# Side-chain swaps in a minibinder against a Peregrinibacteria UPF0102 protein

The target was the UPF0102 protein US89_C0001G0024, from an unclassified member of Candidatus Peregrinibacteria. Its site centred on a hydrophobic helix face with an arginine at either end, and extended to a neighbouring strand, nearby loops and the C-terminal tail.

Target sequence: MSTENRLLTCKIGEDIAEKYLISRGYKVLRKNFRKRFGEIDLIAEFRGKIIFIEVKTRKNNIFGEPEDSILKNKIRKIFGTGIAFMRENGLKNAFQIDIVSIKLNEYNMLKRLTHFKNVCL

Starting minibinder, 79 residues: EEVSDEELDELFEPNKGSGLSISYEKFQRFVEILEKYPELLARKFKKADKEVAEDYLEFLAEYDPELAKKFKKLLKEYQ

In silico complex, binder last:
């Protein structure tokens, strides 16, 4: 898969995830928040909590799940980047980390969306 | 209120489950204790699990780099 195609797939998945979250009553606060330590795809507020969201987008023709150690590393980077976000914005809310998994077909249309809530328990 | 040895030991126990060594609640409590009882925290911190200790230091640096520098200095002096 070319770099341009991966970027398009990620953008489509992020747009789908954002619309899903808004439809579920989330208030999206920030997109693509980046620090040297890591980055967070979406940041939302829901029922007084701050929700840091990793959007994982896959196409039907891509096999293999991420290794558990790779996912743990990503969650760790989101956690630290989220701490910076909370500090910079003077926020003292509880926060959690969610994963929104997007599976697309070969035509870049949504095949499945799964929302894994509070994955760093 | 006061901080017990049991609470300090719990702060530095690795989390079971989903893969982070510390929780956000533990991190928030760690910062609270650092502000009130820095020398006590430093003593227990030096005995903490190495991976947990590294995570606290790294996350503290993302939270407040100046506080992280002060705590690192204290750790050196407490030796």
């Amino acid at each position: 898969m070319s770099t341009e195609n991966r970027l398009l797939t990620c953008k489509i998945g992020e747009d789908i995830a954002e619309k899903y979250l808004i439809s579920r009553g989330y208030k999206v606060l920030r997109k693509n928040f980046r620090k040297r330590f890591g980055e967070i795809d979406l940041i939302a507020e829901f029922r007084g909590k701050i929700i840091f969201i990793e959007v994982k987008t896959r196409k039907n023709n891509i096999f293999g799940e991420p290794e558990d150690s790779i996912l743990k590393n990503k969650i760790r980077k989101i956690f630290g980047t989220g701490i910076a976000f909370m500090r910079e914005n003077g926020l003292k809310n509880a926060f959690q980390i969610d994963i929104v998994s997007i599976k697309l077909n070969e035509y870049n249309m949504l095949k499945r969306l799964t929302h894994f809530k509070n994955v760093c328990l | 209120e006061e901080v017990s040895d049991e609470e300090l030991d719990e702060l530095f126990e690795p989390n079971k489950g989903s893969g982070l060594s510390i929780s956000y609640e533990k991190f928030q409590r760690f910062v609270e204790i650092l502000e009130k009882y820095p020398e006590l925290l430093a003593r227990k911190f030096k005995k903490a699990d190495k991976e947990v200790a590294e995570d606290y230091l790294e996350f503290l640096a993302e939270y407040d780099p100046e506080l992280a520098k002060k705590f690192k200095k204290l750790l050196k002096e407490y030796q």

All structures and binding effects described here came from computation, and none was measured.

In the starting design, the binder's helix 2 (Leu20, Tyr24, Phe27) and helix 4 (Phe59, Tyr63) covered the surface around target Phe79 and Ile83. Binder Asp55 and Glu58 formed salt bridges with target Arg76, as did binder Asp64 with target Arg87. From the loop before helix 2, binder Ser18 hydrogen-bonded to the backbone of the target's tail.

## Mutant 1: L20A+S21N

Both swaps fell in helix 2 of the binder. Leu20 had rested against target Ile75, Arg76, Phe79 and Cys120, while Ser21 had no consistent partner. Predicted binding was improved, and the double mutant became the current lead.

Ala20 touched only target Phe79, Asn21 made no lasting contact, and binder Ser18 lost its backbone-to-backbone hydrogen bond with target Leu121. These sparser contacts did not explain the gain, and neither swap could be credited alone.

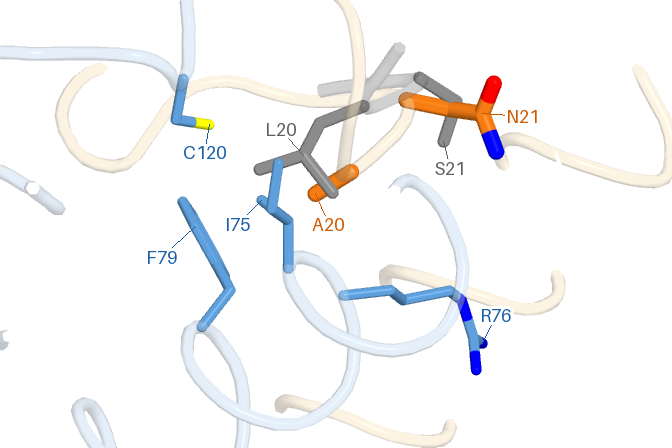
The L20A+S21N swaps, with old side chains in gray, new ones in orange, and target Ile75, Arg76, Phe79 and Cys120 in blue. Here and below, any dashes link polar atoms that lie close in one sampled model; the description keeps to bonds found in a majority of the models.

## Mutant 2: G19E

Glutamate replaced binder Gly19, a loop residue that had only grazed target Lys72 and Ile75. The mutant scored far below the current lead and was dropped.

No reliable bound arrangement emerged, so there were no new contacts to read. With the loop positioned as it was in this design, there may have been little room for a side chain.

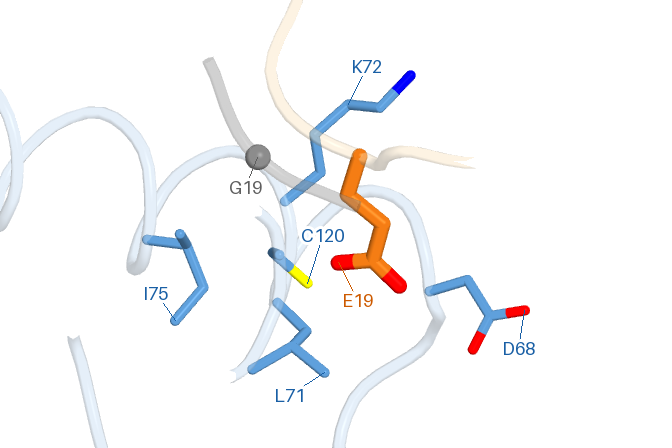
G19E beside target Asp68, Leu71, Lys72, Ile75 and Cys120.

## Mutant 3: Y24W

Tyr24, on binder helix 2, had lain against target Ile83 and Phe95. Its swap to tryptophan was predicted to be beneficial, and Y24W joined L20A+S21N in the current lead.

Trp24 kept those partners, reached target Met86 and hydrogen-bonded to the backbone of target Asn93. Elsewhere, binder Gln28 gained a hydrogen bond to the backbone of target Lys92, and binder Tyr63 lost one to target Arg87. The indole probably suited this spot because it offered both a broader hydrophobic face and an NH donor for the adjoining loop.

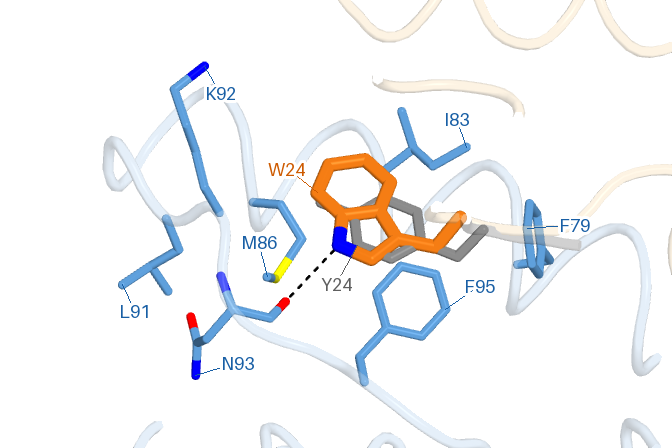
Y24W among target Phe79, Ile83, Met86, Asn93 and Phe95.

## Mutant 4: E58L

Leucine took the place of Glu58 in binder helix 4, which had leaned on target Phe37 and formed a salt bridge with target Arg76. This swap was expected to hurt binding, so the glutamate stayed.

Leu58 still met target Phe37 but could not pair with the arginine, and binder Phe59 lost its own contact with Phe37. Charge pairing seemed to be worth more here than added hydrophobic surface.

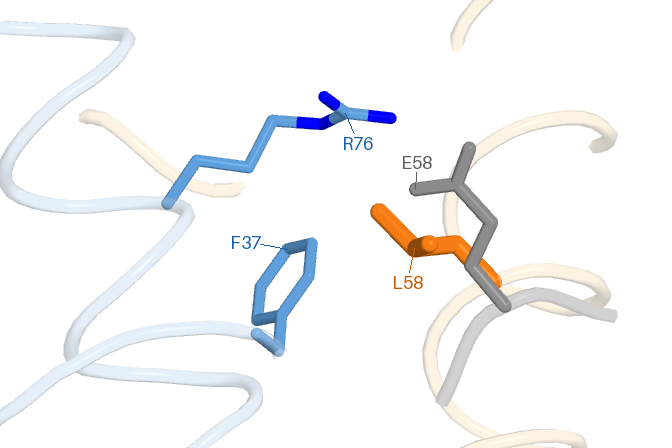
E58L with target Phe37 and Arg76.

## Mutant 5: F59Y

This swap added a hydroxyl to binder Phe59, the helix 4 ring that had nestled against target Phe37, Arg76, Phe79, Gly80 and Ile83. Predicted binding was sharply reduced, and the current lead stood.

Tyr59 stayed on target Phe79, Gly80 and Ile83 but lost Phe37 and Arg76. A new hydrogen bond from binder Asn21 to target Lys72 did not compensate. The hydroxyl was probably hard to accommodate in a snug, largely nonpolar space, where it would have to shed water or displace the ring.

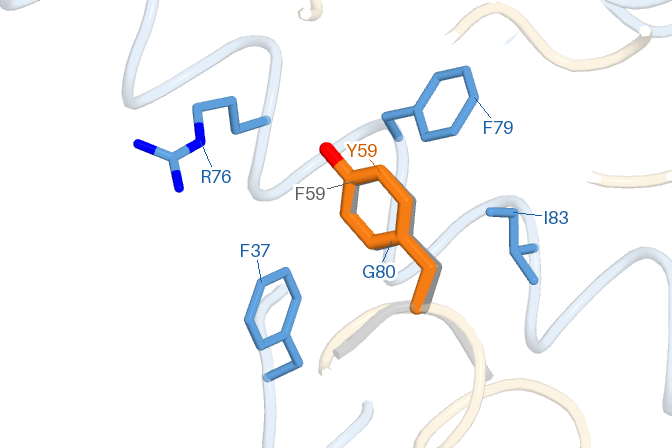
F59Y against target Phe37, Arg76, Phe79, Gly80 and Ile83.

## Mutant 6: G19E

G19E was next made in the lead carrying Trp24, where binder Gly19 had brushed target Lys72, Ile75 and Arg76. It was predicted to be strongly deleterious and was not kept.

The binder again could not be placed with confidence. Nearby positive charges might have been expected to welcome a glutamate, but crowding or the loss of glycine's backbone freedom may have outweighed them in this setting.

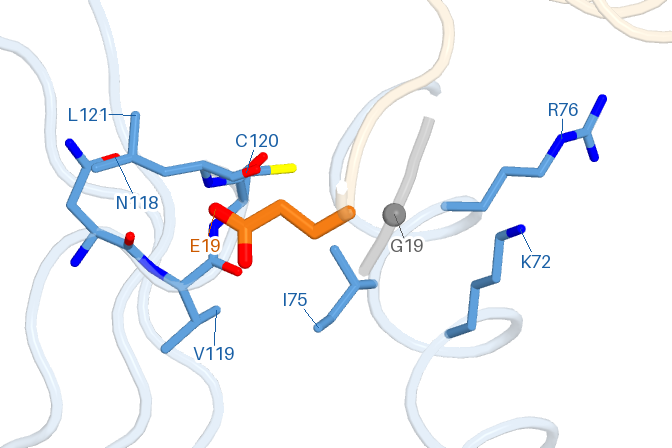
The G19E mutant laid onto the earlier design's pose, near target Lys72, Ile75, Arg76 and Asn118 through Leu121.

## Mutant 7: S18L+F59I

Binder Ser18, which had hydrogen-bonded to the backbone of target Val119, became leucine. Binder Phe59, seated on target Phe37 and the helix face from Arg76 to Ile83, became isoleucine. The pair scored far below the current lead and was discarded.

The modelled complex was too uncertain to assign contacts. A shorter, branched isoleucine would plausibly cover the helix poorly, and leucine had no hydroxyl to offer the tail, but the two effects could not be separated.

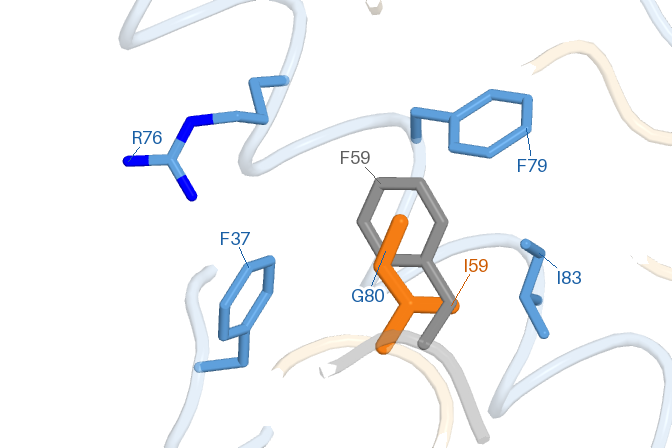
The F59I swap with target Phe37, Arg76, Phe79, Gly80 and Ile83.

## Mutant 8: G17E

Gly17, in the binder loop, had made only glancing contact with target Cys120 and Leu121. Glutamate here was expected to hurt binding badly, and glycine was retained.

Glu17 found no stable partner, and neighbouring Ser18 lost its hydrogen bond to the backbone of target Val119. Glycine can adopt backbone angles that other residues resist, so the swap may have bent the loop away from the tail.

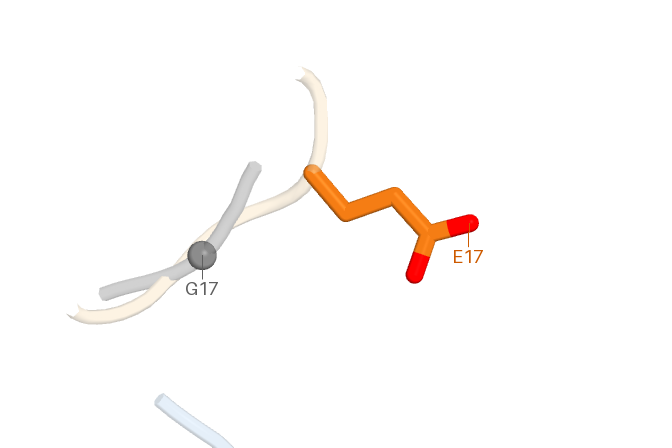
G17E, with the old binder laid onto the new pose and no target residue close enough to be drawn.

## Mutant 9: S23N

Asparagine replaced Ser23 of binder helix 2, which had sat just within reach of target Phe79. Predicted binding was reduced, leaving the current lead in place.

Asn23 likewise only skimmed that ring, while binder Asp55 and Asp64 gained packing against target Arg76 and Arg87, respectively. The contacts gave no clear cause for the loss, though a polar amide may have been a poor neighbour for the aromatic surface.

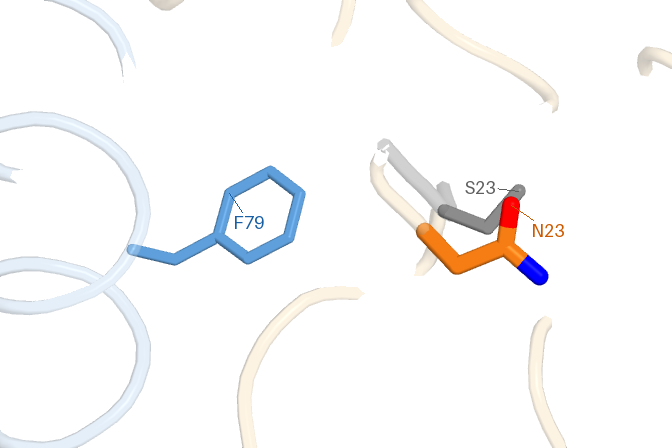
S23N next to target Phe79.

## Mutant 10: Q28L

Binder Gln28, in helix 2, had donated a hydrogen bond to the backbone of target Lys92. Swapping it for leucine was predicted to be about neutral, and the current lead kept glutamine.

Leu28 lay against the same lysine without the hydrogen bond. A polar contact had apparently been traded for a nonpolar one of similar value.

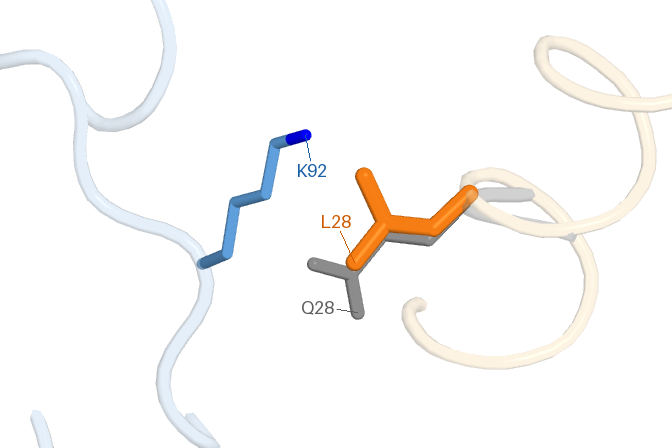
Q28L alongside target Lys92.

## Mutant 11: S18E+F59Q

Glutamate replaced binder Ser18, the hydrogen-bond partner of target Val119, and glutamine replaced binder Phe59, which had covered target Phe79, Gly80 and their neighbours. Together the swaps were predicted to be highly deleterious, and neither was carried forward.

No trustworthy binding pose was found. Putting a polar, flexible chain on the hydrophobic helix face was a likely cause, in keeping with the sensitivity to F59Y, although a contribution from Glu18 could not be excluded.

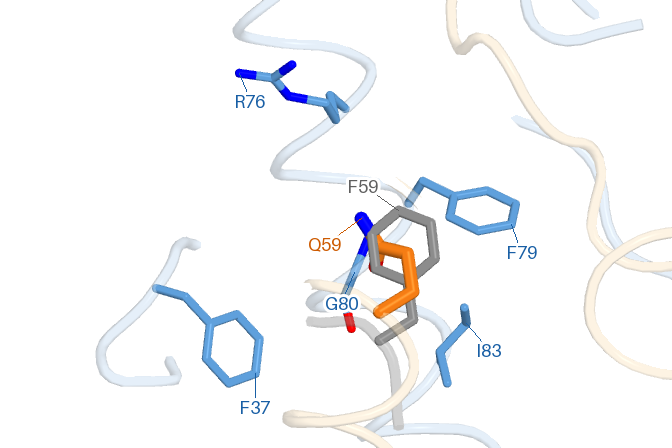
The F59Q swap with target Phe37, Arg76, Phe79, Gly80 and Ile83.

## Mutant 12: S23M

Binder Ser23, with its marginal contact to target Phe79, was this time changed to methionine. The mutant scored above the current lead and replaced it.

Met23 settled against target Phe79 and Leu121, and binder Ala20 now reached target Phe95 and Ile97. Binder Ser18 exchanged its hydrogen bond to target Val119 for backbone pairing with Leu121, while binder Gln28 lost its bond to target Lys92. The long nonpolar chain probably bridged the target's helix and tail in a way that serine and asparagine could not.

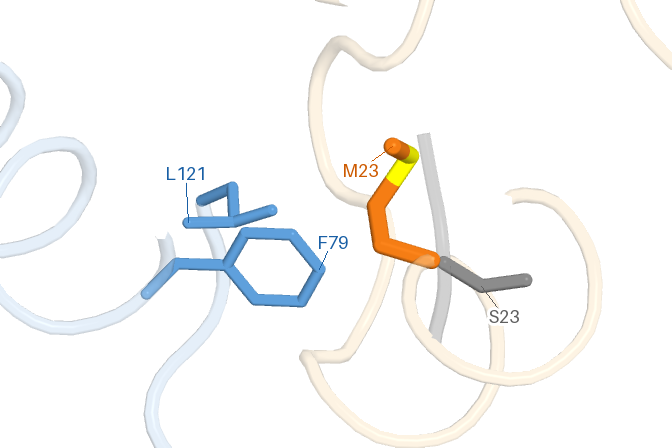
S23M with target Phe79 and Leu121.

## Mutant 13: S18I

Isoleucine replaced binder Ser18, whose backbone had paired with that of target Leu121. Predicted binding was essentially unchanged, and serine stayed.

Ile18 preserved the pairing and added packing against the same leucine. However, binder Ala20 lost its contact with target Phe95, and binder Asn21 lost a backbone hydrogen bond that it had by then formed with that residue. In this lead, position 18 appeared to work mainly through its backbone.

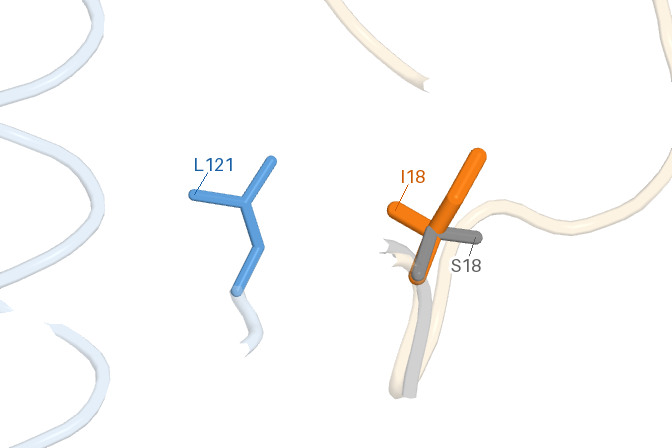
S18I beside target Leu121.

## Mutant 14: W24F

Phenylalanine replaced binder Trp24, which had contacted target Phe79, Ile83, Met86, Lys92 and Phe95 and hydrogen-bonded to the Asn93 backbone. The swap was expected to hurt binding severely and was set aside.

Phe24 held on to target Phe79, Ile83 and Phe95 but gave up Met86, Lys92 and Asn93. Binder Asn21 also lost its backbone bond to target Phe95. New contacts from binder Glu62 to target Lys35 and from binder Tyr63 to target Arg87 did not make up the difference. The smaller ring presumably suffered from lacking the indole's reach and hydrogen-bond donor.

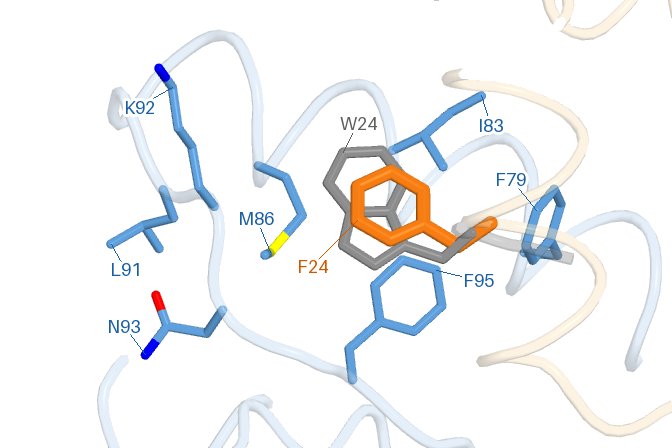
W24F among target Phe79, Ile83, Met86, Lys92, Asn93 and Phe95.

## Mutant 15: S18E+W24F

This mutant put glutamate at binder Ser18, the backbone partner of target Leu121, and phenylalanine at binder Trp24, which had spanned from the target helix to Asn93. Predicted binding was greatly reduced, and neither swap was adopted.

Glu18 maintained the backbone pairing, whereas Phe24 again reached only target Phe79, Ile83 and Phe95. Binder Asp55 gained packing on target Arg76, and the backbone of binder Tyr63 bonded to target Arg87. Since W24F alone had caused a large drop, it was probably sufficient to explain this one.

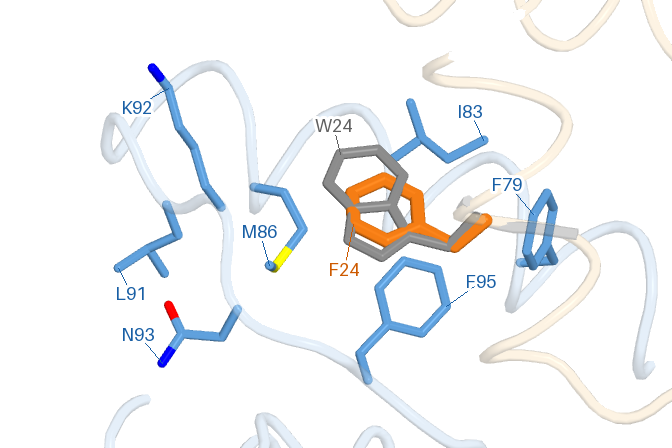
The W24F swap of the double mutant, with target Phe79, Ile83, Met86, Lys92, Asn93 and Phe95.

## Mutant 16: G19E

G19E was made in the lead carrying Met23, where binder Gly19 had lightly touched target Cys120. Here the swap was predicted to be beneficial, and the mutant became the current lead.

Glu19 lay against target Asn118 and hydrogen-bonded to it, although binder Asn21 lost its backbone-to-backbone bond with target Phe95. Only S23M distinguished this sequence from mutant 6, which had fared very poorly. Met23 had probably repositioned the loop along the target's tail, giving glutamate both room and a partner.

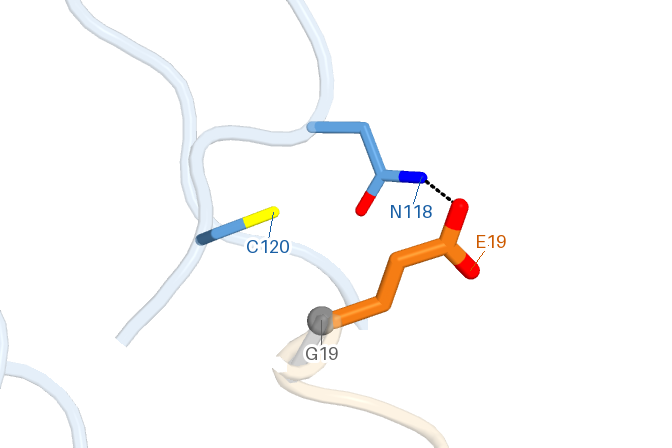
G19E with target Asn118 and Cys120.

## The final design

The best design overall carried G19E+L20A+S21N+S23M+Y24W. In predicted binding it scored far above the starting design, and its interface was modelled with confidence.

Final sequence: EEVSDEELDELFEPNKGSEANIMWEKFQRFVEILEKYPELLARKFKKADKEVAEDYLEFLAEYDPELAKKFKKLLKEYQ

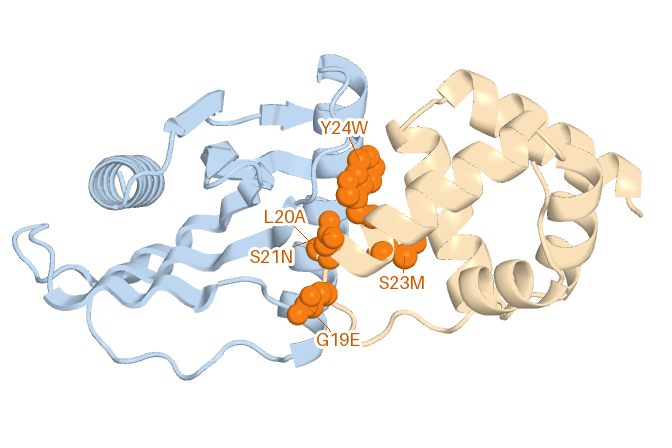
The whole final complex, with the target in pale blue, the binder in pale orange and the side chains that differ from the start as orange spheres.

## What this target wanted from a binder

The predictions favored an aromatic core on the target helix. Binder position 59 did best as phenylalanine over target Phe79, Gly80 and Ile83, and position 24 as tryptophan reaching target Met86 and the Asn93 backbone. Binder Phe27 and Tyr63, never varied, also covered target Ile83. Methionine at binder position 23 extended the nonpolar surface to target Leu121, and binder Ala20 and Asn21, favored as a pair, ended up along the strand at target Phe95.

Around that core, the models placed acids opposite the arginines: binder Asp55 and Glu58 at target Arg76, and binder Asp64 at target Arg87, though only Glu58 was tested. They also favored backbone pairing between the binder loop and the target's tail, with glycine at binder position 17. Binder positions 18 and 28 tolerated isoleucine and leucine, respectively.

The predictions argued against tyrosine at binder position 59, and less directly against isoleucine or glutamine there. They also disfavored phenylalanine at 24, leucine at 58, asparagine at 23 and glutamate at 17. Glutamate at 19 was favored only once Met23 was present, so a swap rejected in one background could be worth repeating after a nearby change.